A phenylalanine on a helix offers an aromatic surface in an otherwise largely polar site, where acidic loops and several lysines also lie within an antibody's reach. The target is a helix-turn-helix-domain containing protein from sordariomyceta, and the binder is an antibody Fv.

Target sequence: MSSITVYDAVIPLFINGLKTFDHILSKAEEYAKANNIDANTYPEARLVEDQLPLTFQVQNATKTVKTNVGRLTGVELEPFENKEKTIEDLHKRIEEALDLLSKVDAATVNAKADDQVDLPIFGGKTLKVSAKEAALSHGVPNFFFHLNAGYAILRSKGVPVGKADYLGSFLNH

Starting design: VH: QVQLVQSGAEVKKPGASVKVSCKAFGYTFTDHDLHWVRQAPGQGLEWVGWIYIEDGDTKYAQKFQGRVTMTRDTSISTAYMELSRLRSDDTAVYYCAREKDIEGYVLFDVWGQGTMVTVSS VL: DIQMTQSPSSVSASVGDRVTIACRASQDTDDYFNWYQQRPGKAPQLLIYADRILKSGVPSRFSGSGSGTDFTLTINSLQPEDFATYYCQQDYKGIITFGGGTKLEIK

Computed backbone of the complex, before any changes:
Amino acid sequence: MSSITVYDAVIPLFINGLKTFDHILSKAEEYAKANNIDANTYPEARLVEDQLPLTFQVQNATKTVKTNVGRLTGVELEPFENKEKTIEDLHKRIEEALDLLSKVDAATVNAKADDQVDLPIFGGKTLKVSAKEAALSHGVPNFFFHLNAGYAILRSKGVPVGKADYLGSFLNH
Amino acid sequence: QVQLVQSGAEVKKPGASVKVSCKAFGYTFTDHDLHWVRQAPGQGLEWVGWIYIEDGDTKYAQKFQGRVTMTRDTSISTAYMELSRLRSDDTAVYYCAREKDIEGYVLFDVWGQGTMVTVSS
Amino acid sequence: DIQMTQSPSSVSASVGDRVTIACRASQDTDDYFNWYQQRPGKAPQLLIYADRILKSGVPSRFSGSGSGTDFTLTINSLQPEDFATYYCQQDYKGIITFGGGTKLEIK
Repeated sequence: MSSITVYDAVIPLFINGLKTFDHILSKAEEYAKANNIDANTYPEARLVEDQLPLTFQVQNATKTVKTNVGRLTGVELEPFENKEKTIEDLHKRIEEALDLLSKVDAATVNAKADDQVDLPIFGGKTLKVSAKEAALSHGVPNFFFHLNAGYAILRSKGVPVGKADYLGSFLNH
Repeated sequence: QVQLVQSGAEVKKPGASVKVSCKAFGYTFTDHDLHWVRQAPGQGLEWVGWIYIEDGDTKYAQKFQGRVTMTRDTSISTAYMELSRLRSDDTAVYYCAREKDIEGYVLFDVWGQGTMVTVSS
Repeated sequence: DIQMTQSPSSVSASVGDRVTIACRASQDTDDYFNWYQQRPGKAPQLLIYADRILKSGVPSRFSGSGSGTDFTLTINSLQPEDFATYYCQQDYKGIITFGGGTKLEIK
């Protein structure tokens, strides 16, 4: 068994997680159509008043991906614009993030894993950590926080998603 | 009922100092940070600084660096802003505002009633 | 540091009118805008957060939109209580910046 690289520990998780997010959004559209629900009510849905709606969960999951790709490759990437309103917009944003990930070179990521980067935290404070520490200690957990929040929002609206829908992309191959 | 109650109006001479208090009610004081924002007569809102209530760390707008000190006393749920070497253009209403963090995004959901500080010779 | 340019600085309008207020950041901070309403003699109150989410109790005639550096607040069918000053706000690296304000006056 070969050792796991930083690329192996991060990039496939983002890819497969985004595939899951895209899949559960498609399941929401199917459910809405079958039940005469306007699927474009889901982008505004949220679990509780002081949490962000589904749109923002997709936005923050994909932002986390782009930020950590930038750190791990040393490339300044243009931020996403947070303009999504519809489920179609959310699919397009996920597709853009997947396209970015498909172009990430493993040798580059593994060569830059120890480079120092800024990690903003609460109160305007910034930690200086390695790119791999930023990705493993913040990026991956933060990404799944938003994916899981998106899943929970859709499930709370009756969308029939479960672990098979969630884990399918991760268990391929 | 969540609210912030500030100390009363102050009249000061140039070169003096003023200390404004902001007492929190109806919530756990250490769960939210506080900001101070001022508004000169007829003017817009200007951020003065921020205090992390849990540990007392602060960050000030560059304009006020070296003249402002923000503190808190968690035993009485009270924050303070002290502004020194007062000038006439420090005449303003000073507000405290409670920070609310929604998934890493900051907003001010509760404001004190404001404290008028007048600096005149 | 970022600059927040708010326009117009004032507007006169009648009850029932539609008003749009613009806010532009000098650079894209990858963060959301908040909007505050301030009635004369009162503290500001949160109106909209995260670009477009209404605070609980805010009427649906208020809406927010925009992306990148350009954001708007729209008030449909103005009511007498809407005549106030409106401020946008953004956080960048722990520095809070407000727009210059838009005073909405009765015509």

Numbering runs sequentially along each chain rather than by an antibody scheme. At the start, the light chain covers that phenylalanine, target F56, while heavy-chain CDR-H3 lies along target D50 to L52 and CDR-H2 meets target K125. Each variant is built on and compared with the reference, the best design so far. All structures and effects on binding here are computed rather than measured.

## Variant 1

What does heavy-chain Y105N + light-chain S56R + K93L do?

Prediction: The modelled interaction gets weaker, and the reference stays. Light-chain R56 turns a hydrogen bond with target E49 into a salt bridge, while light-chain L93 only grazes the target and heavy-chain N105 makes no steady contact. Losses elsewhere may matter more, including heavy-chain D57's salt bridge to target K125 and light-chain Y32's hydrogen bond to target Q59, which shifts to N60.

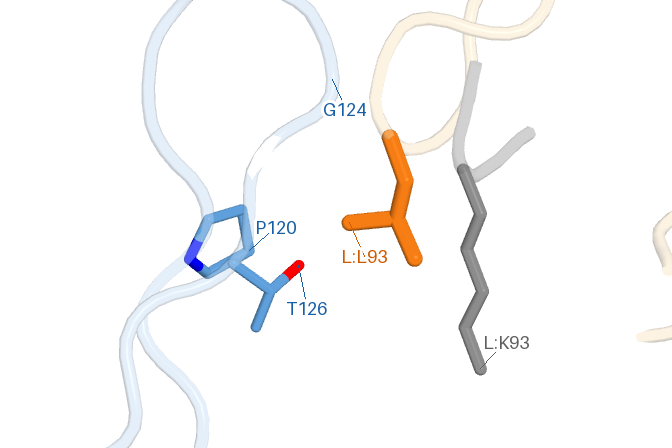
Light-chain K93L beside target P120, G124 and T126, with the old side chain gray, the new one orange and target residues blue. Here and below, any dashes link polar atoms that lie close in one sampled model; some don't hold up in repeat predictions, and the text doesn't count them.

## Variant 2

How does heavy-chain W50S + light-chain Y32F + R52V fare?

Prediction: Predicted affinity decreases sharply, so the variant is dropped. Light-chain F32 still rests against target F56 and N82 but lacks the hydroxyl that bonded to Q59. Heavy-chain S50 loses the tryptophan's contact with target G123. Light-chain V52 gains contact with target F56, apparently too little to compensate.

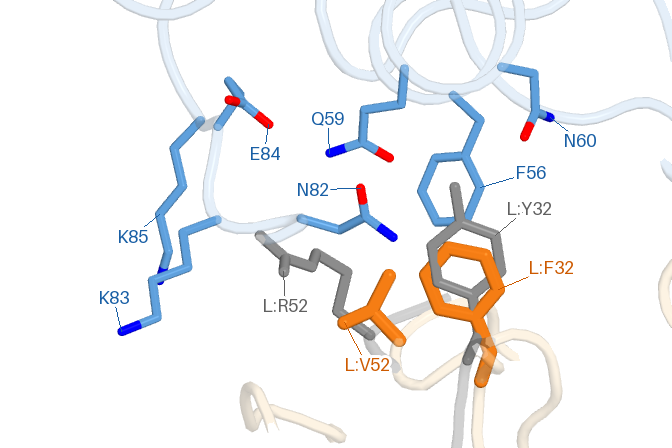
Light-chain Y32F and R52V near target F56, Q59, N82 and E84.

## Variant 3

What follows from heavy-chain D101L + E103T + light-chain K93Q?

Prediction: The modelled interaction gets much weaker, and nothing is kept. Heavy-chain E103 in the reference touches target F145 and hydrogen-bonds to Q57 and the L52 backbone. Threonine may be too short to reach them, but the variant cannot be placed reliably on the target.

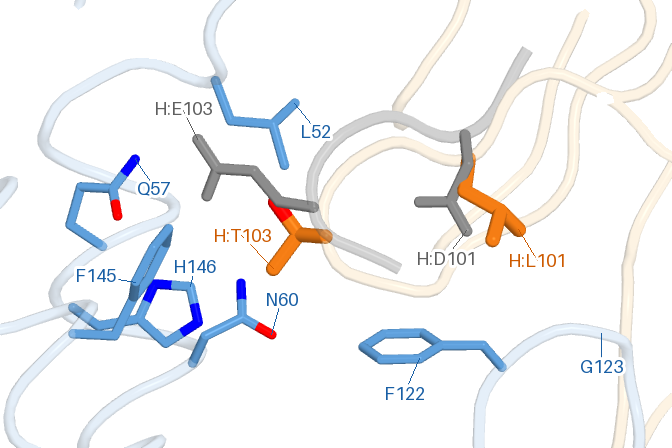
Heavy-chain E103T and D101L with target L52, Q57, F122 and F145.

## Variant 4

What about light-chain D30L + R52I + S56L?

Prediction: A large decrease in predicted affinity leaves the reference unchanged. Leucine can reproduce neither light-chain D30's salt bridge to target K63 nor light-chain S56's hydrogen bond to target E49. These are plausible costs, though no dependable arrangement of the complex emerges.

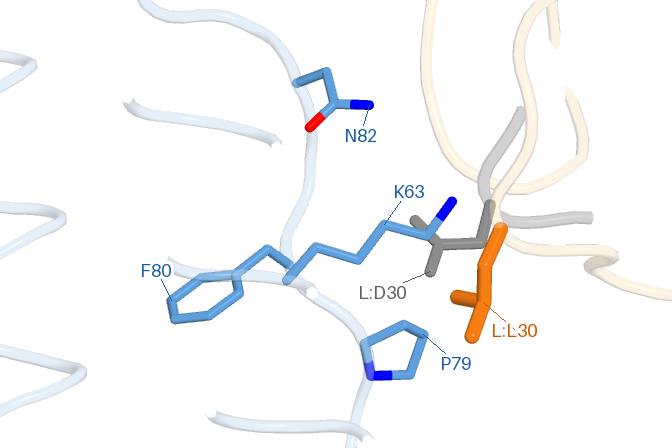
Light-chain D30L with target K63, P79, F80 and N82.

## Variant 5

How does heavy-chain D33N + E103Q + light-chain D28W compare?

Prediction: Predicted affinity increases, and this becomes the reference. Light-chain W28 spreads its broad ring over target P79, F80 and E81, a loop the aspartate hardly reaches. Heavy-chain Q103 keeps the hydrogen bonds to target L52 and Q57 without placing a charge beside F145. Heavy-chain N33 brushes target G123. Any of these could contribute.

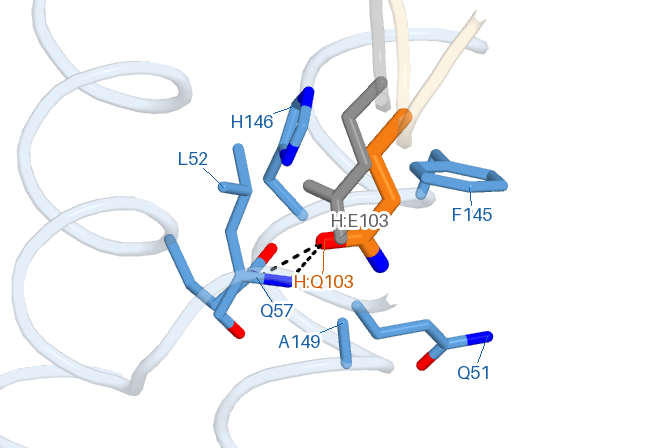
Heavy-chain E103Q among target Q51, L52, Q57 and F145.

## Variant 6

What happens with heavy-chain D101Y + light-chain Y49L + R52Y?

Prediction: The modelled interaction gets far weaker, and the reference holds. Light-chain R52, which now pairs with target E44 and leans on F56, gives way to a tyrosine against target T55. Light-chain L49 loses the hydrogen bonds to target R46 and E49, and heavy-chain K100 loses its salt bridge to target D50. These polar losses probably outweigh heavy-chain Y101 settling against target F122.

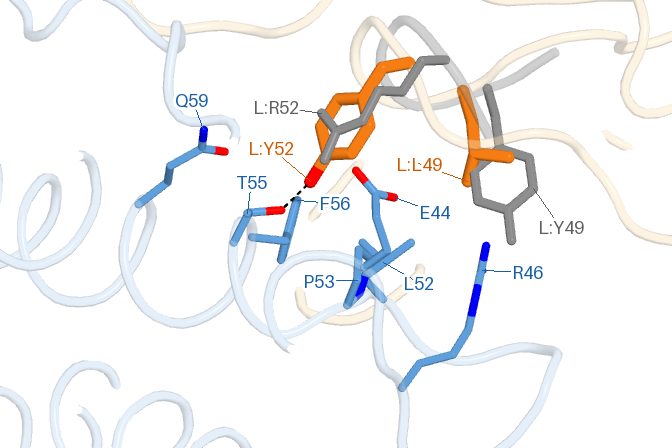
Light-chain R52Y and Y49L near target E44, R46, T55 and F56.

## Variant 7

Where does heavy-chain D55Y + K100V + I102P lead?

Prediction: Predicted affinity decreases, and the variant is set aside. Removing the charges at heavy-chain positions 55 and 100 ends salt bridges to target K125 and D50, respectively. Proline also gives up the isoleucine's close fit along target D50 to L52. Each loss is a plausible cause.

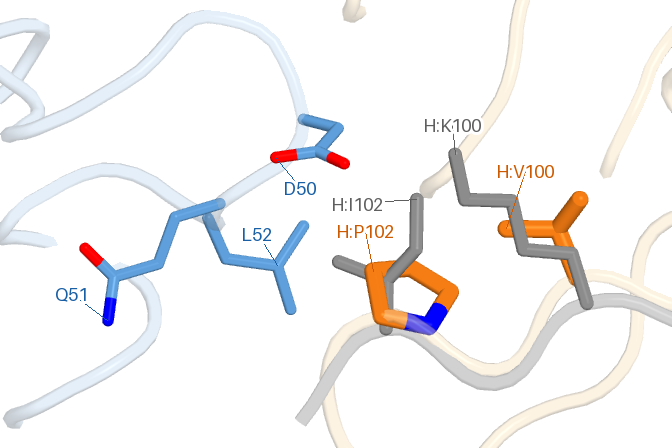
Heavy-chain I102P and K100V beside target D50, Q51 and L52.

## Variant 8

What is the effect of heavy-chain N33D + Y105D + light-chain W28D?

Prediction: The modelled interaction gets weaker, so the reference stands. None of the new aspartates holds a steady contact. The tryptophan's cover of target P79 to E81 disappears, and light-chain Y32 loses its hold on target Q59 and N82, suggesting that CDR-L1 sits less snugly.

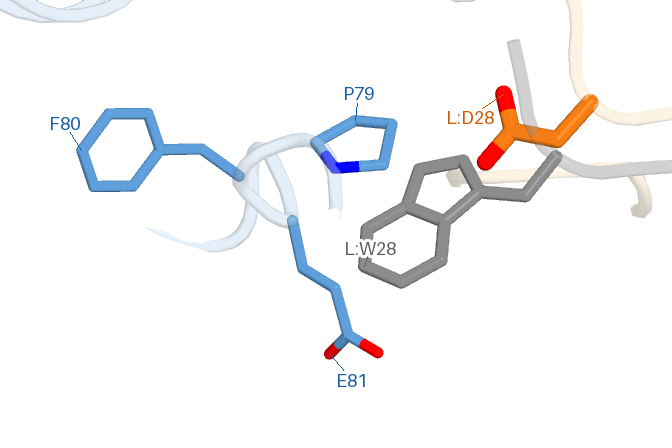
Light-chain W28D next to target P79, F80 and E81.

## Variant 9

How does heavy-chain Q103E + light-chain W28D + R52Y turn out?

Prediction: Predicted affinity decreases greatly, and none is retained. Heavy-chain E103 preserves the glutamine's hydrogen bonds, but light-chain D28 only skims target P79. Light-chain Y52 stays against target F56 without the arginine's salt bridge to E44. Every replacement makes the binder more negative, which may suit this acid-rich site poorly.

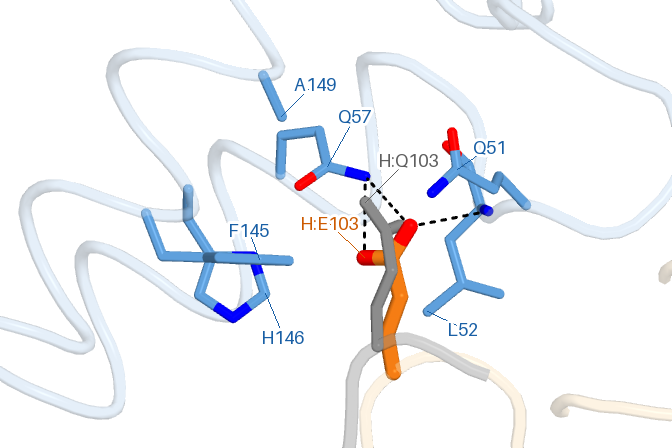
Heavy-chain Q103E with target Q51, L52, Q57 and F145.

## Variant 10

What comes of heavy-chain Y52D + light-chain D30G + F33V?

Prediction: The modelled interaction gets stronger, and all three pass into the reference. Heavy-chain D52 keeps the tyrosine's contact with target K125 and adds a salt bridge, a likely benefit. Light-chain G30 trades contact with target K63 and P79 for a backbone hydrogen bond to N82, perhaps helped by glycine's flexibility. Light-chain position 33 has no steady target contact before or after.

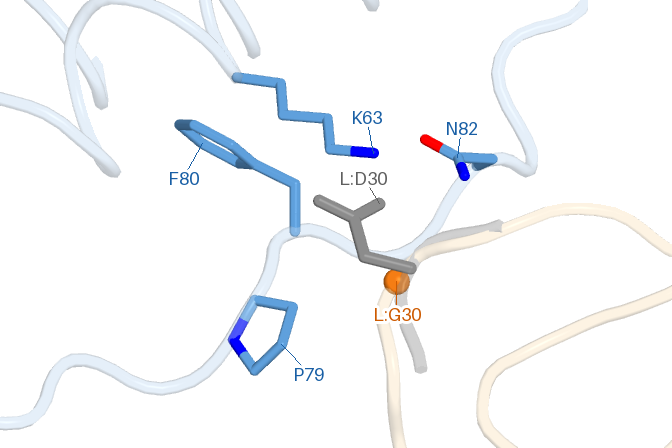
Light-chain D30G near target K63, P79 and N82.

## Variant 11

What does heavy-chain D52Y + Y105R + light-chain Y49D bring?

Prediction: Predicted affinity decreases steeply, and the reference is unchanged. The replacements remove heavy-chain D52's charge beside target K125 and the light-chain tyrosine that hydrogen-bonds to target R46. The resulting complex is too uncertain for its contacts to explain the drop.

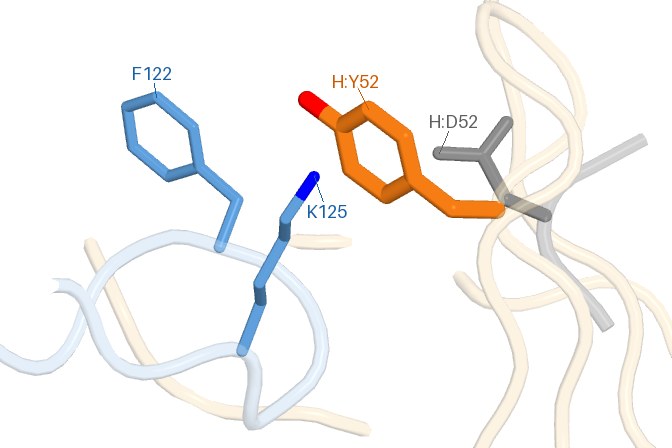
Heavy-chain D52Y with target F122 and K125.

## Variant 12

How does the design respond to heavy-chain E54S + K100Y + light-chain W28D?

Prediction: Predicted affinity stays about level, and the reference is kept. Heavy-chain Y100 holds target D50 by a hydrogen bond in place of a salt bridge, while heavy-chain position 54 still has no steady contact. Light-chain D28 retains target P79 but loses E78 and E81. Either the tryptophan is dispensable here or the other replacements offset its loss; the contacts do not say which.

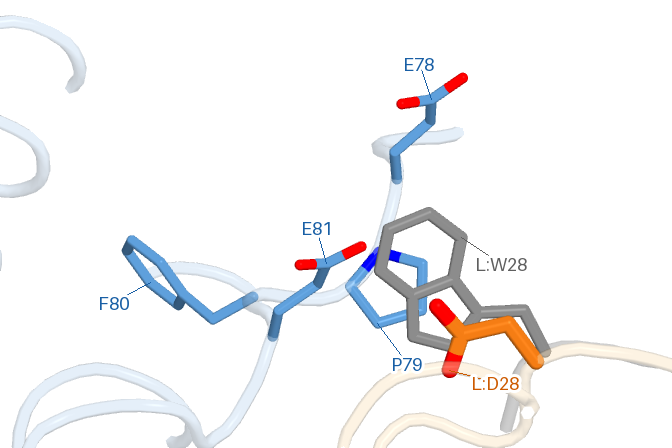
Light-chain W28D along target E78, P79, F80 and E81.

## Variant 13

What results from heavy-chain E99L + K100R + Y105E?

Prediction: An increase in predicted affinity makes this the reference. Heavy-chain R100 maintains the salt bridge to target D50, while heavy-chain L99 has no steady contact and E105 only brushes target L52 and N60. Heavy-chain N33 gains a hydrogen bond to the target G123 backbone, but bonds to target G124 and R46 vanish. The contacts do not clearly explain the gain.

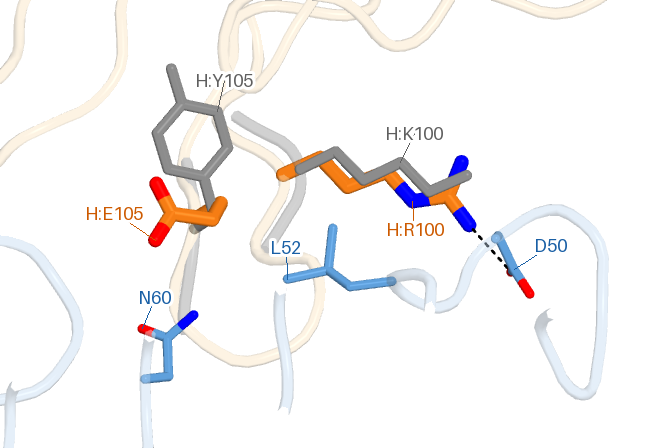
Heavy-chain K100R and Y105E near target D50, L52 and N60.

## Variant 14

What if the replacements are heavy-chain Q103E + light-chain W28D + G30D?

Prediction: The modelled interaction gets weaker, so they are discarded. Heavy-chain E103 adds a hydrogen bond to target Q51, and light-chain D30 regains target K63 and P79, but light-chain D28 loses target E78 and E81. The lost ring and added negative charge may together outweigh those gains.

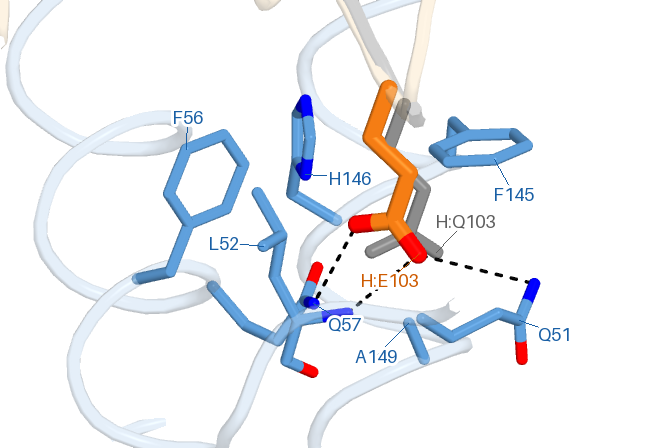
Heavy-chain Q103E amid target Q51, L52, Q57 and F145.

## Variant 15

How does heavy-chain D52N + D57R + light-chain Y32L perform?

Prediction: Predicted affinity decreases by a wide margin, and the reference remains. With no trustworthy placement of the binder, the reasons are tentative. CDR-H2 loses negative charge and gains an arginine that could repel target K125. Light-chain L32 lacks both the ring that meets target F56 and the hydroxyl that bonds to Q59.

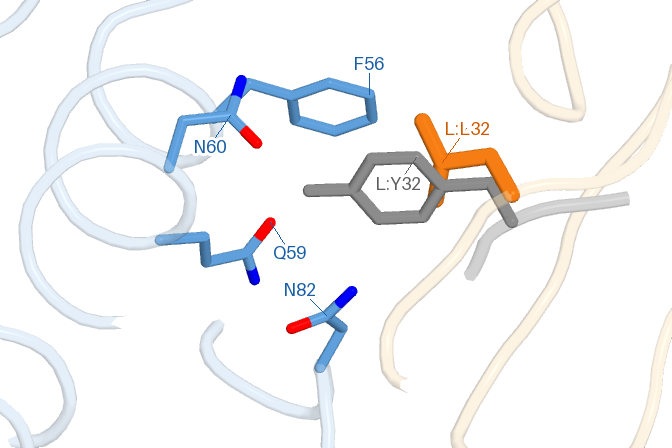
Light-chain Y32L with target F56, Q59, N60 and N82.

## What does this target want from a binder?

Variant 13 is the best design overall, with a modelled interaction far stronger than the start's. It carries heavy-chain D33N + Y52D + E99L + K100R + E103Q + Y105E and light-chain D28W + D30G + F33V.

Final design: VH: QVQLVQSGAEVKKPGASVKVSCKAFGYTFTDHNLHWVRQAPGQGLEWVGWIDIEDGDTKYAQKFQGRVTMTRDTSISTAYMELSRLRSDDTAVYYCARLRDIQGEVLFDVWGQGTMVTVSS VL: DIQMTQSPSSVSASVGDRVTIACRASQWTGDYVNWYQQRPGKAPQLLIYADRILKSGVPSRFSGSGSGTDFTLTINSLQPEDFATYYCQQDYKGIITFGGGTKLEIK

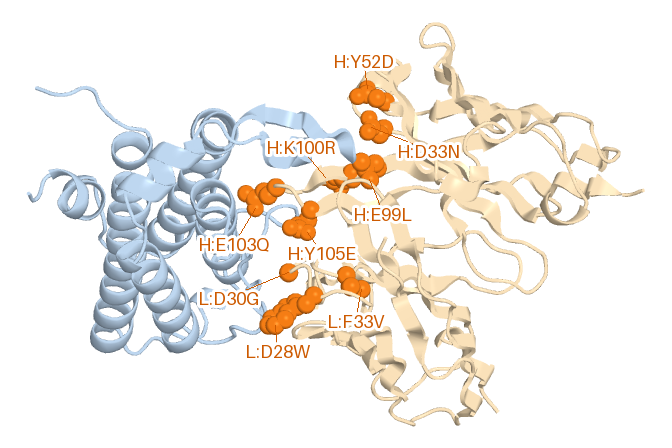
The whole final complex, with the target pale blue, the binder pale orange and side chains that differ from the start as orange spheres.

Because replacements always come in groups, preferences at single positions are inferences. On the heavy chain, the predictions favor aspartates at 52, 55 and 57 around target K125, with heavy-chain W50 alongside. They also favor a side chain at 100 that can bond to target D50, a hydrophobic isoleucine at 102 against target L52, and a long, neutral hydrogen-bonding glutamine at 103 beside target Q57 and F145.

On the light chain, they favor Y32, A50, R52 and I53 around target F56, with the tyrosine also bonding to target Q59 and the arginine to target E44. Light-chain D31 pairs with target K63, and the backbone of light-chain G30 meets target N82. A broad ring at light-chain 28 appears to suit the loop around target P79, although one variant does about as well without it.

The predictions argue against stripping acids from around target K125, shortening heavy-chain 103, or exchanging the interface's salt-bridging and hydrogen-bonding side chains for purely hydrophobic ones.